Q: How can a nanobody grip a helical surface where greasy side chains lie among charged ones, covering the former without stranding the latter away from water? The target is the BAG domain of Arabidopsis thaliana BAG family molecular chaperone regulator 6.

Target: EIATVREQMGDVKKRIEALEASTDQHIEEKEIVVNGELVMNLLLKLDAVEGLHPSIREFRKALATELSSIQDKLDSLK

Starting nanobody: ELQLVESGGGLVQAGGSLTVSCAASGFTLGDYITGWSRQAPGKERELVAMILLLGGTNYADTVEGRFTISRDNAKNTLYLQMNSLKPEDTAMYYCVAAFVDVSGSGLEISPYWGQGTQVTVSG

A: It needs to match both shape and polarity. Every structure and binding outcome here comes from a prediction model, not from measurement. Numbering runs sequentially along each chain, without an antibody scheme.

Q: What does I33L+A98V do?

A: It is predicted to be beneficial and becomes the incumbent. The starting nanobody has no reliable placement, but now Leu33 in CDR1 rests on target Phe59 and Leu63, and Val98 in CDR3 also meets Phe59. Covering that aromatic ring plausibly anchors the binder, though neither swap can be credited alone.

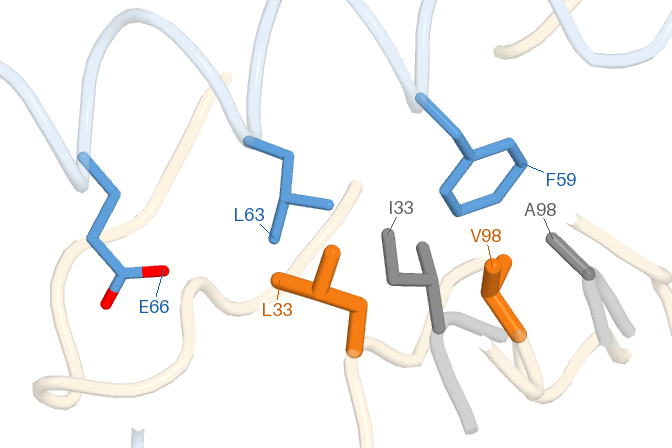
I33L+A98V by target Phe59, Leu63 and Glu66, with old side chains gray, new ones orange and target residues blue. Only one of the repeated predictions is pictured each time, with dashes for its possible hydrogen bonds; some don't hold up in repeat predictions, and the text doesn't count them.

Q: And L53I+V98A?

A: The mutant is predicted to be deleterious. Leu53 in CDR2 had a backbone hydrogen bond to target Glu66, and Val98 lay against target Phe59; now no dependable pose emerges. Less cover for the ring, or branching near the CDR2 backbone, could be responsible.

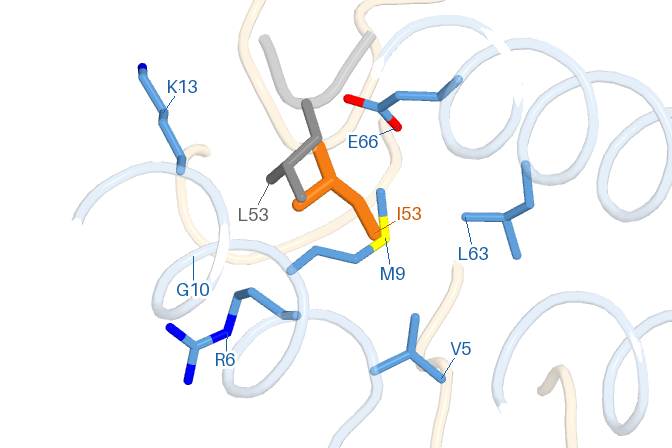
L53I near target Val5, Arg6, Met9, Leu63 and Glu66.

Q: What about M50F+L54R+V100Y?

A: It is predicted to destabilize the complex, leaving the pose uncertain. In the incumbent, Met50 touches target Phe59 and Ala62, Leu54 touches target Lys13, Glu66 and Ile70, and Val100 touches target Val5. All three replacements are larger, so crowding is plausible.

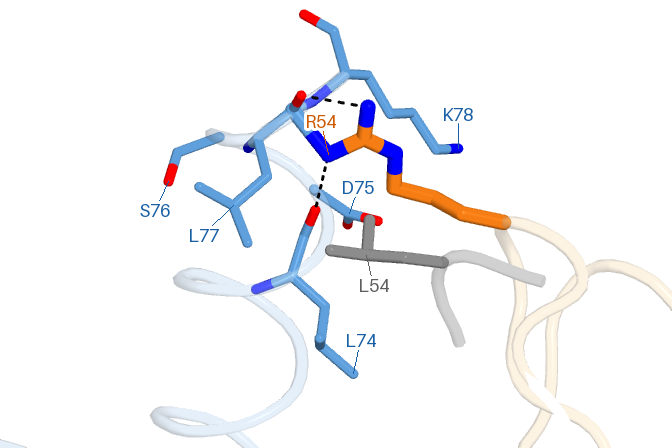
L54R, with the old binder overlaid on the new pose, by target Leu74 through Lys78.

Q: How does L54D+V100M+I109V fare?

A: It is predicted to be damaging, with no trustworthy placement. Asp54 would bring negative charge toward target Glu66, while Val109 shortens a CDR3 side chain that reached target Val49, Leu52 and Arg60. Either could hurt, as could Met100.

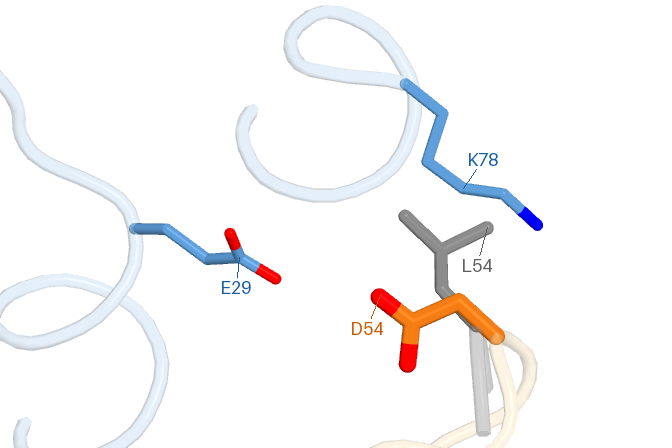
L54D, with the old binder overlaid on the new pose, by target Glu29 and Lys78.

Q: What of F99L alone?

A: The modelled interface improves, and the swap is kept. Neither side chain at this CDR3 position holds a steady target contact, and binder Leu54 loses its contact with target Ile70, so the contacts do not explain the gain.

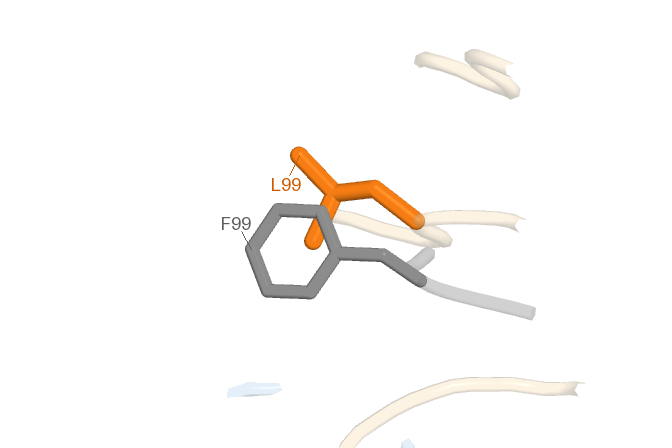
F99L, with no target residue close enough to draw.

Q: And L53W+V100I?

A: This is predicted to be severely damaging. Leu53 lay against target Arg6 and Leu63, and Val100 against target Val5 and Leu63, but the mutant has no credible pose. Their shared space may be too tight for the added bulk.

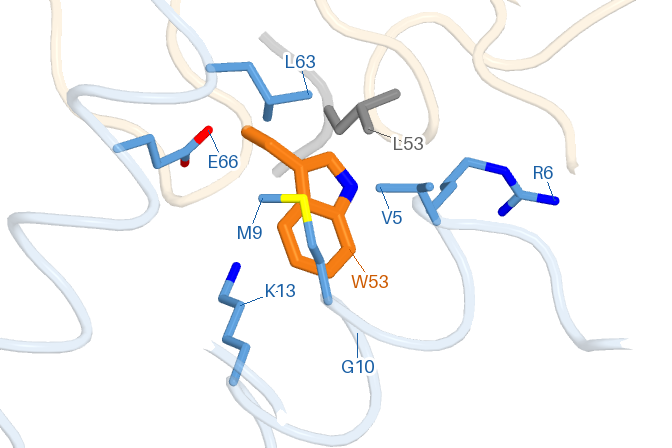
L53W near target Val5, Arg6, Met9, Leu63 and Glu66.

Q: What happens with T34V+L107I?

A: The modelled interface deteriorates. Binder position 34 only grazes target Phe59 either way. Ile107 keeps leucine's contacts with target Lys45 and Leu46 and adds Val5 and Val49. However, binder Gly30 loses its backbone hydrogen bond to target Arg6, and binder Asp101 approaches the like-charged target Glu1, which may outweigh the extra packing.

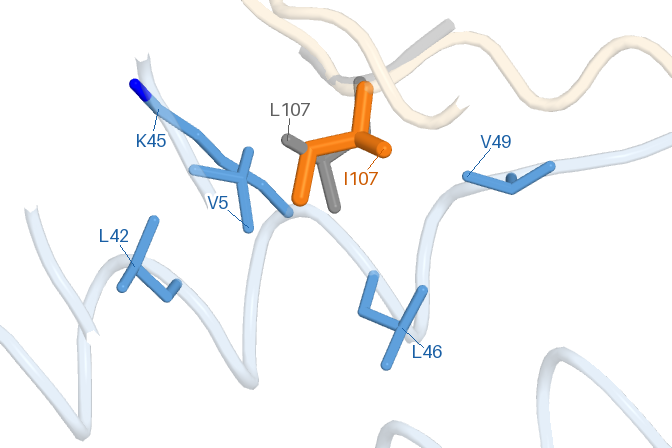
L107I among target Val5, Leu42, Lys45, Leu46 and Val49.

Q: And V96I+V98Y?

A: It is predicted to destabilize the complex greatly. Both CDR3 valines sat against target Phe59, and with larger replacements no convincing pose remains. There is probably little spare room around that ring.

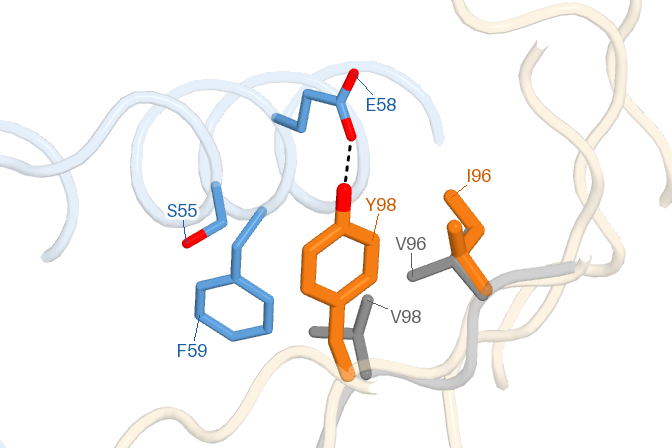
V96I+V98Y, with the old binder overlaid on the new pose, by target Ser55, Glu58 and Phe59.

Q: What about L52A+G106S+L107I?

A: It is predicted to be neutral, so the incumbent stays. Ala52 gives up most of leucine's contact with target Ala62 and Glu66, Ser106 finds no steady partner, and Ile107 again adds target Val5 and Val49. Gains and losses may cancel.

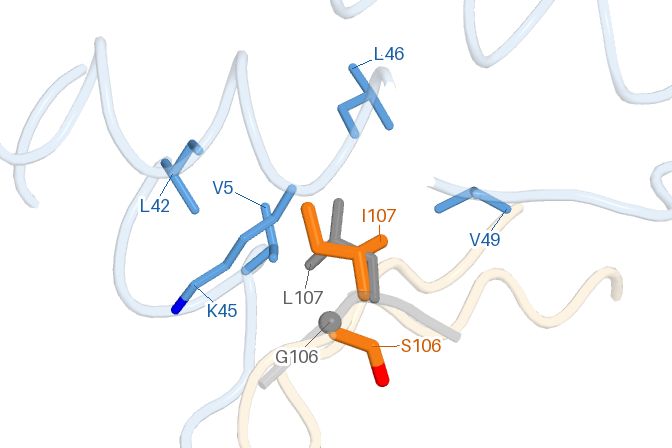
G106S+L107I by target Val5, Lys45, Leu46 and Val49.

Q: And L52A+I109F+S110E?

A: This mutant is predicted to be advantageous and takes over as incumbent. Ile109 touched target Val49 and Leu52; Phe109 also reaches target Leu46, Phe59 and Arg60, suggesting that its ring fills a largely hydrophobic hollow. Ala52 retains target Glu66 but loses Ala62, and Glu110, like the serine, has no lasting contact. Phe109 is the likeliest contributor, but is not isolated.

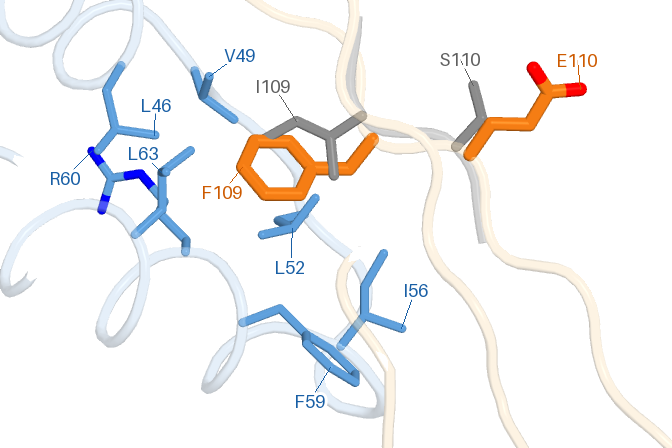
I109F+S110E by target Leu46, Val49, Leu52, Phe59 and Arg60.

Q: What does G30R+G56T+D101L do?

A: It is predicted to stabilize the complex slightly, and all three swaps carry forward. Gly56 merely brushed target Glu66, whereas Thr56 hydrogen-bonds to it through backbone and side chain. Asp101 hardly met the target, whereas Leu101 lies on target Ile2, and binder Val102 now pairs backbones with target Ala3. Arg30 has no steady partner, so the other two seem likelier sources of the small gain.

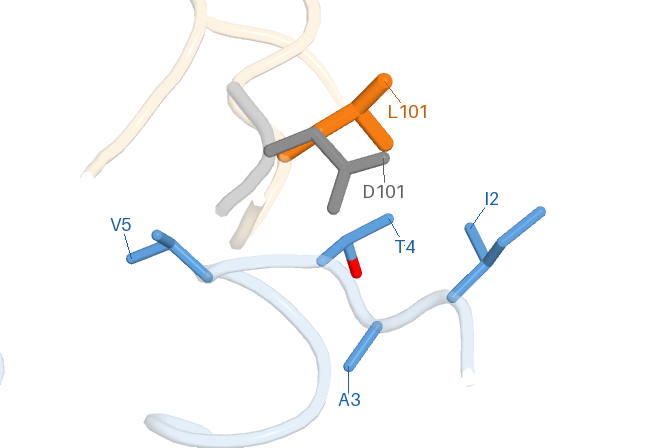
D101L beside target Ile2, Ala3, Thr4 and Val5.

Q: How about L33I+A52L+F109I?

A: The modelled interface deteriorates sharply. Binder Ile33 still meets target Phe59, and binder Leu52 regains target Ala62, but Ile109 keeps only target Leu52 among the ring's former partners. That supports a role for Phe109, although three positions revert together.

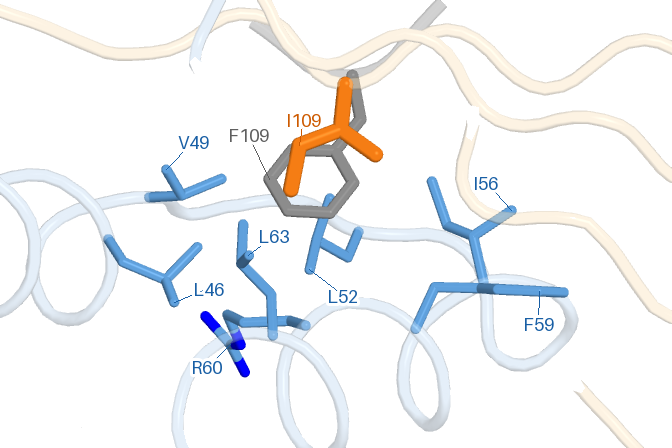
F109I among target Leu46, Val49, Leu52, Phe59 and Arg60.

Q: And T34I+G104S?

A: The pair is predicted to be tolerated, without displacing the incumbent. Ile34 skims target Phe59 as threonine did, and Ser104 loses glycine's faint touch on target Lys45. Both positions appear peripheral.

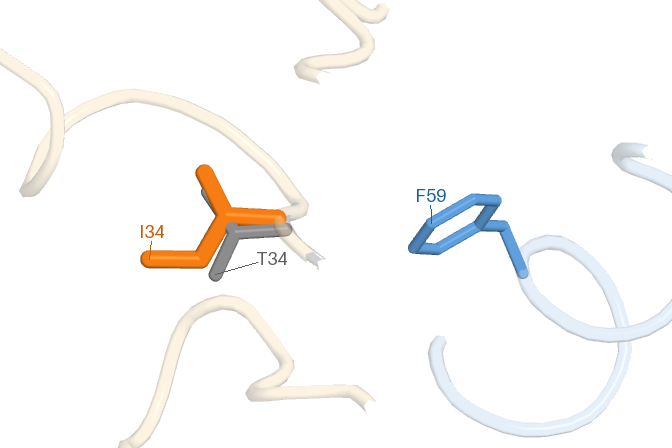
T34I beside target Phe59.

Q: What of D31Q+L33M+L101W?

A: It is predicted to be deleterious. Gln31 loosens aspartate's contact with target Arg6, Met33 adds target Leu63, and Trp101 reaches only target Ile2, as leucine did. Elsewhere, binder Leu53 loses target Met9 and binder Gly55 loses its hydrogen bond to target Glu66, so the larger residues may shift the loops.

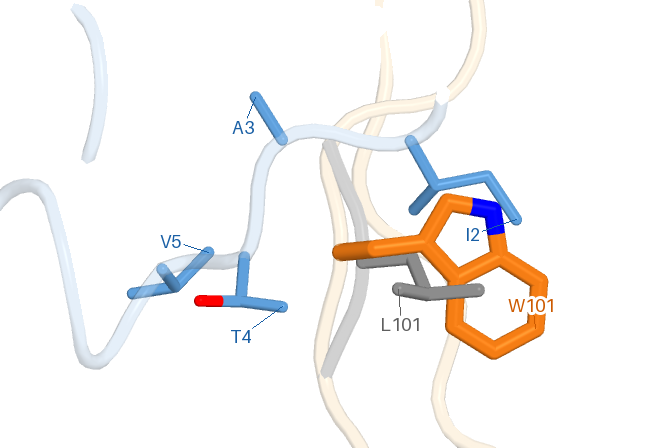
L101W beside target Ile2, Ala3, Thr4 and Val5.

Q: And T34V+A52S+G106S?

A: The predicted effect is neutral, and the incumbent stands. Ser52 hydrogen-bonds to target Glu66 and Ser106 to the backbone of target Ala48, while Val34 stays marginal. Binder Leu53 and Leu54 lose target Leu63 and Ile70, respectively. The new bonds may only repay lost packing and the cost of shedding water.

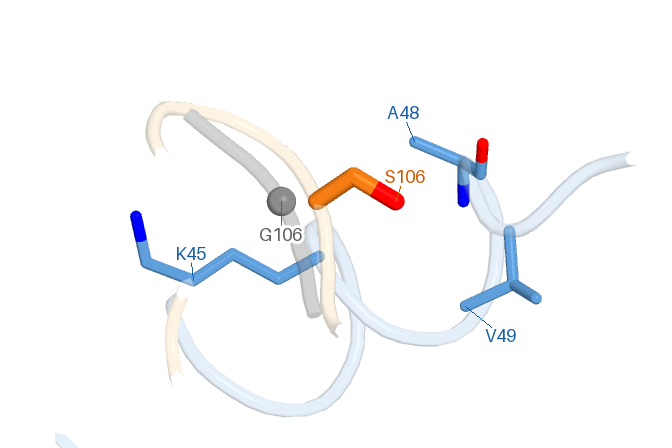
G106S by target Lys45, Ala48 and Val49.

Q: Which design is best overall?

A: The one carrying G30R+I33L+L52A+G56T+A98V+F99L+D101L+I109F+S110E. It is predicted to be far better than the start, with moderate confidence in its interface.

Its sequence: ELQLVESGGGLVQAGGSLTVSCAASGFTLRDYLTGWSRQAPGKERELVAMIALLGTTNYADTVEGRFTISRDNAKNTLYLQMNSLKPEDTAMYYCVAVLVLVSGSGLEFEPYWGQGTQVTVSG

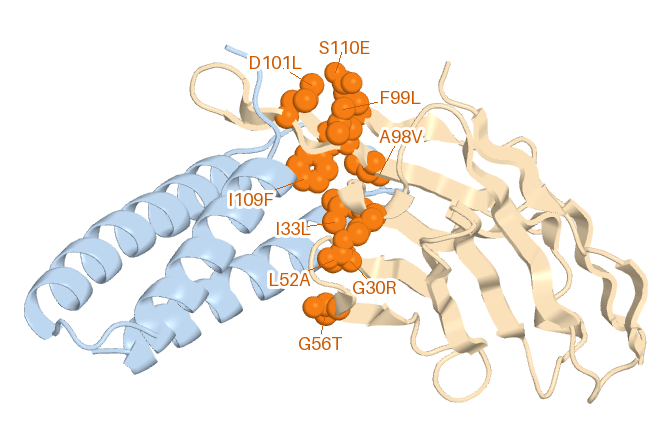
The final complex, with the target pale blue, the binder pale orange and side chains changed from the start as orange spheres.

Q: What does this target want from a binder?

A: The predictions favor closely fitted hydrophobic cover for target Phe59, from binder Leu33, Met50, Val96 and Val98, with an aromatic ring at binder position 109 reaching target Leu46, Val49 and Leu52. In CDR2, they favor leucines at 53 and 54 against target Met9, and hydrogen bonds to target Glu66 from the loop backbone and Thr56. In CDR3, they favor aliphatic residues at 100 to 102 along the target's N-terminal stretch.

They disfavor mutants that add bulk at binder positions 50, 53, 96, 98 or 100, put charge at 54, or shrink 98 or 109, although each warning rests on combined swaps. Extra contacts help little in these models when existing packing is lost elsewhere.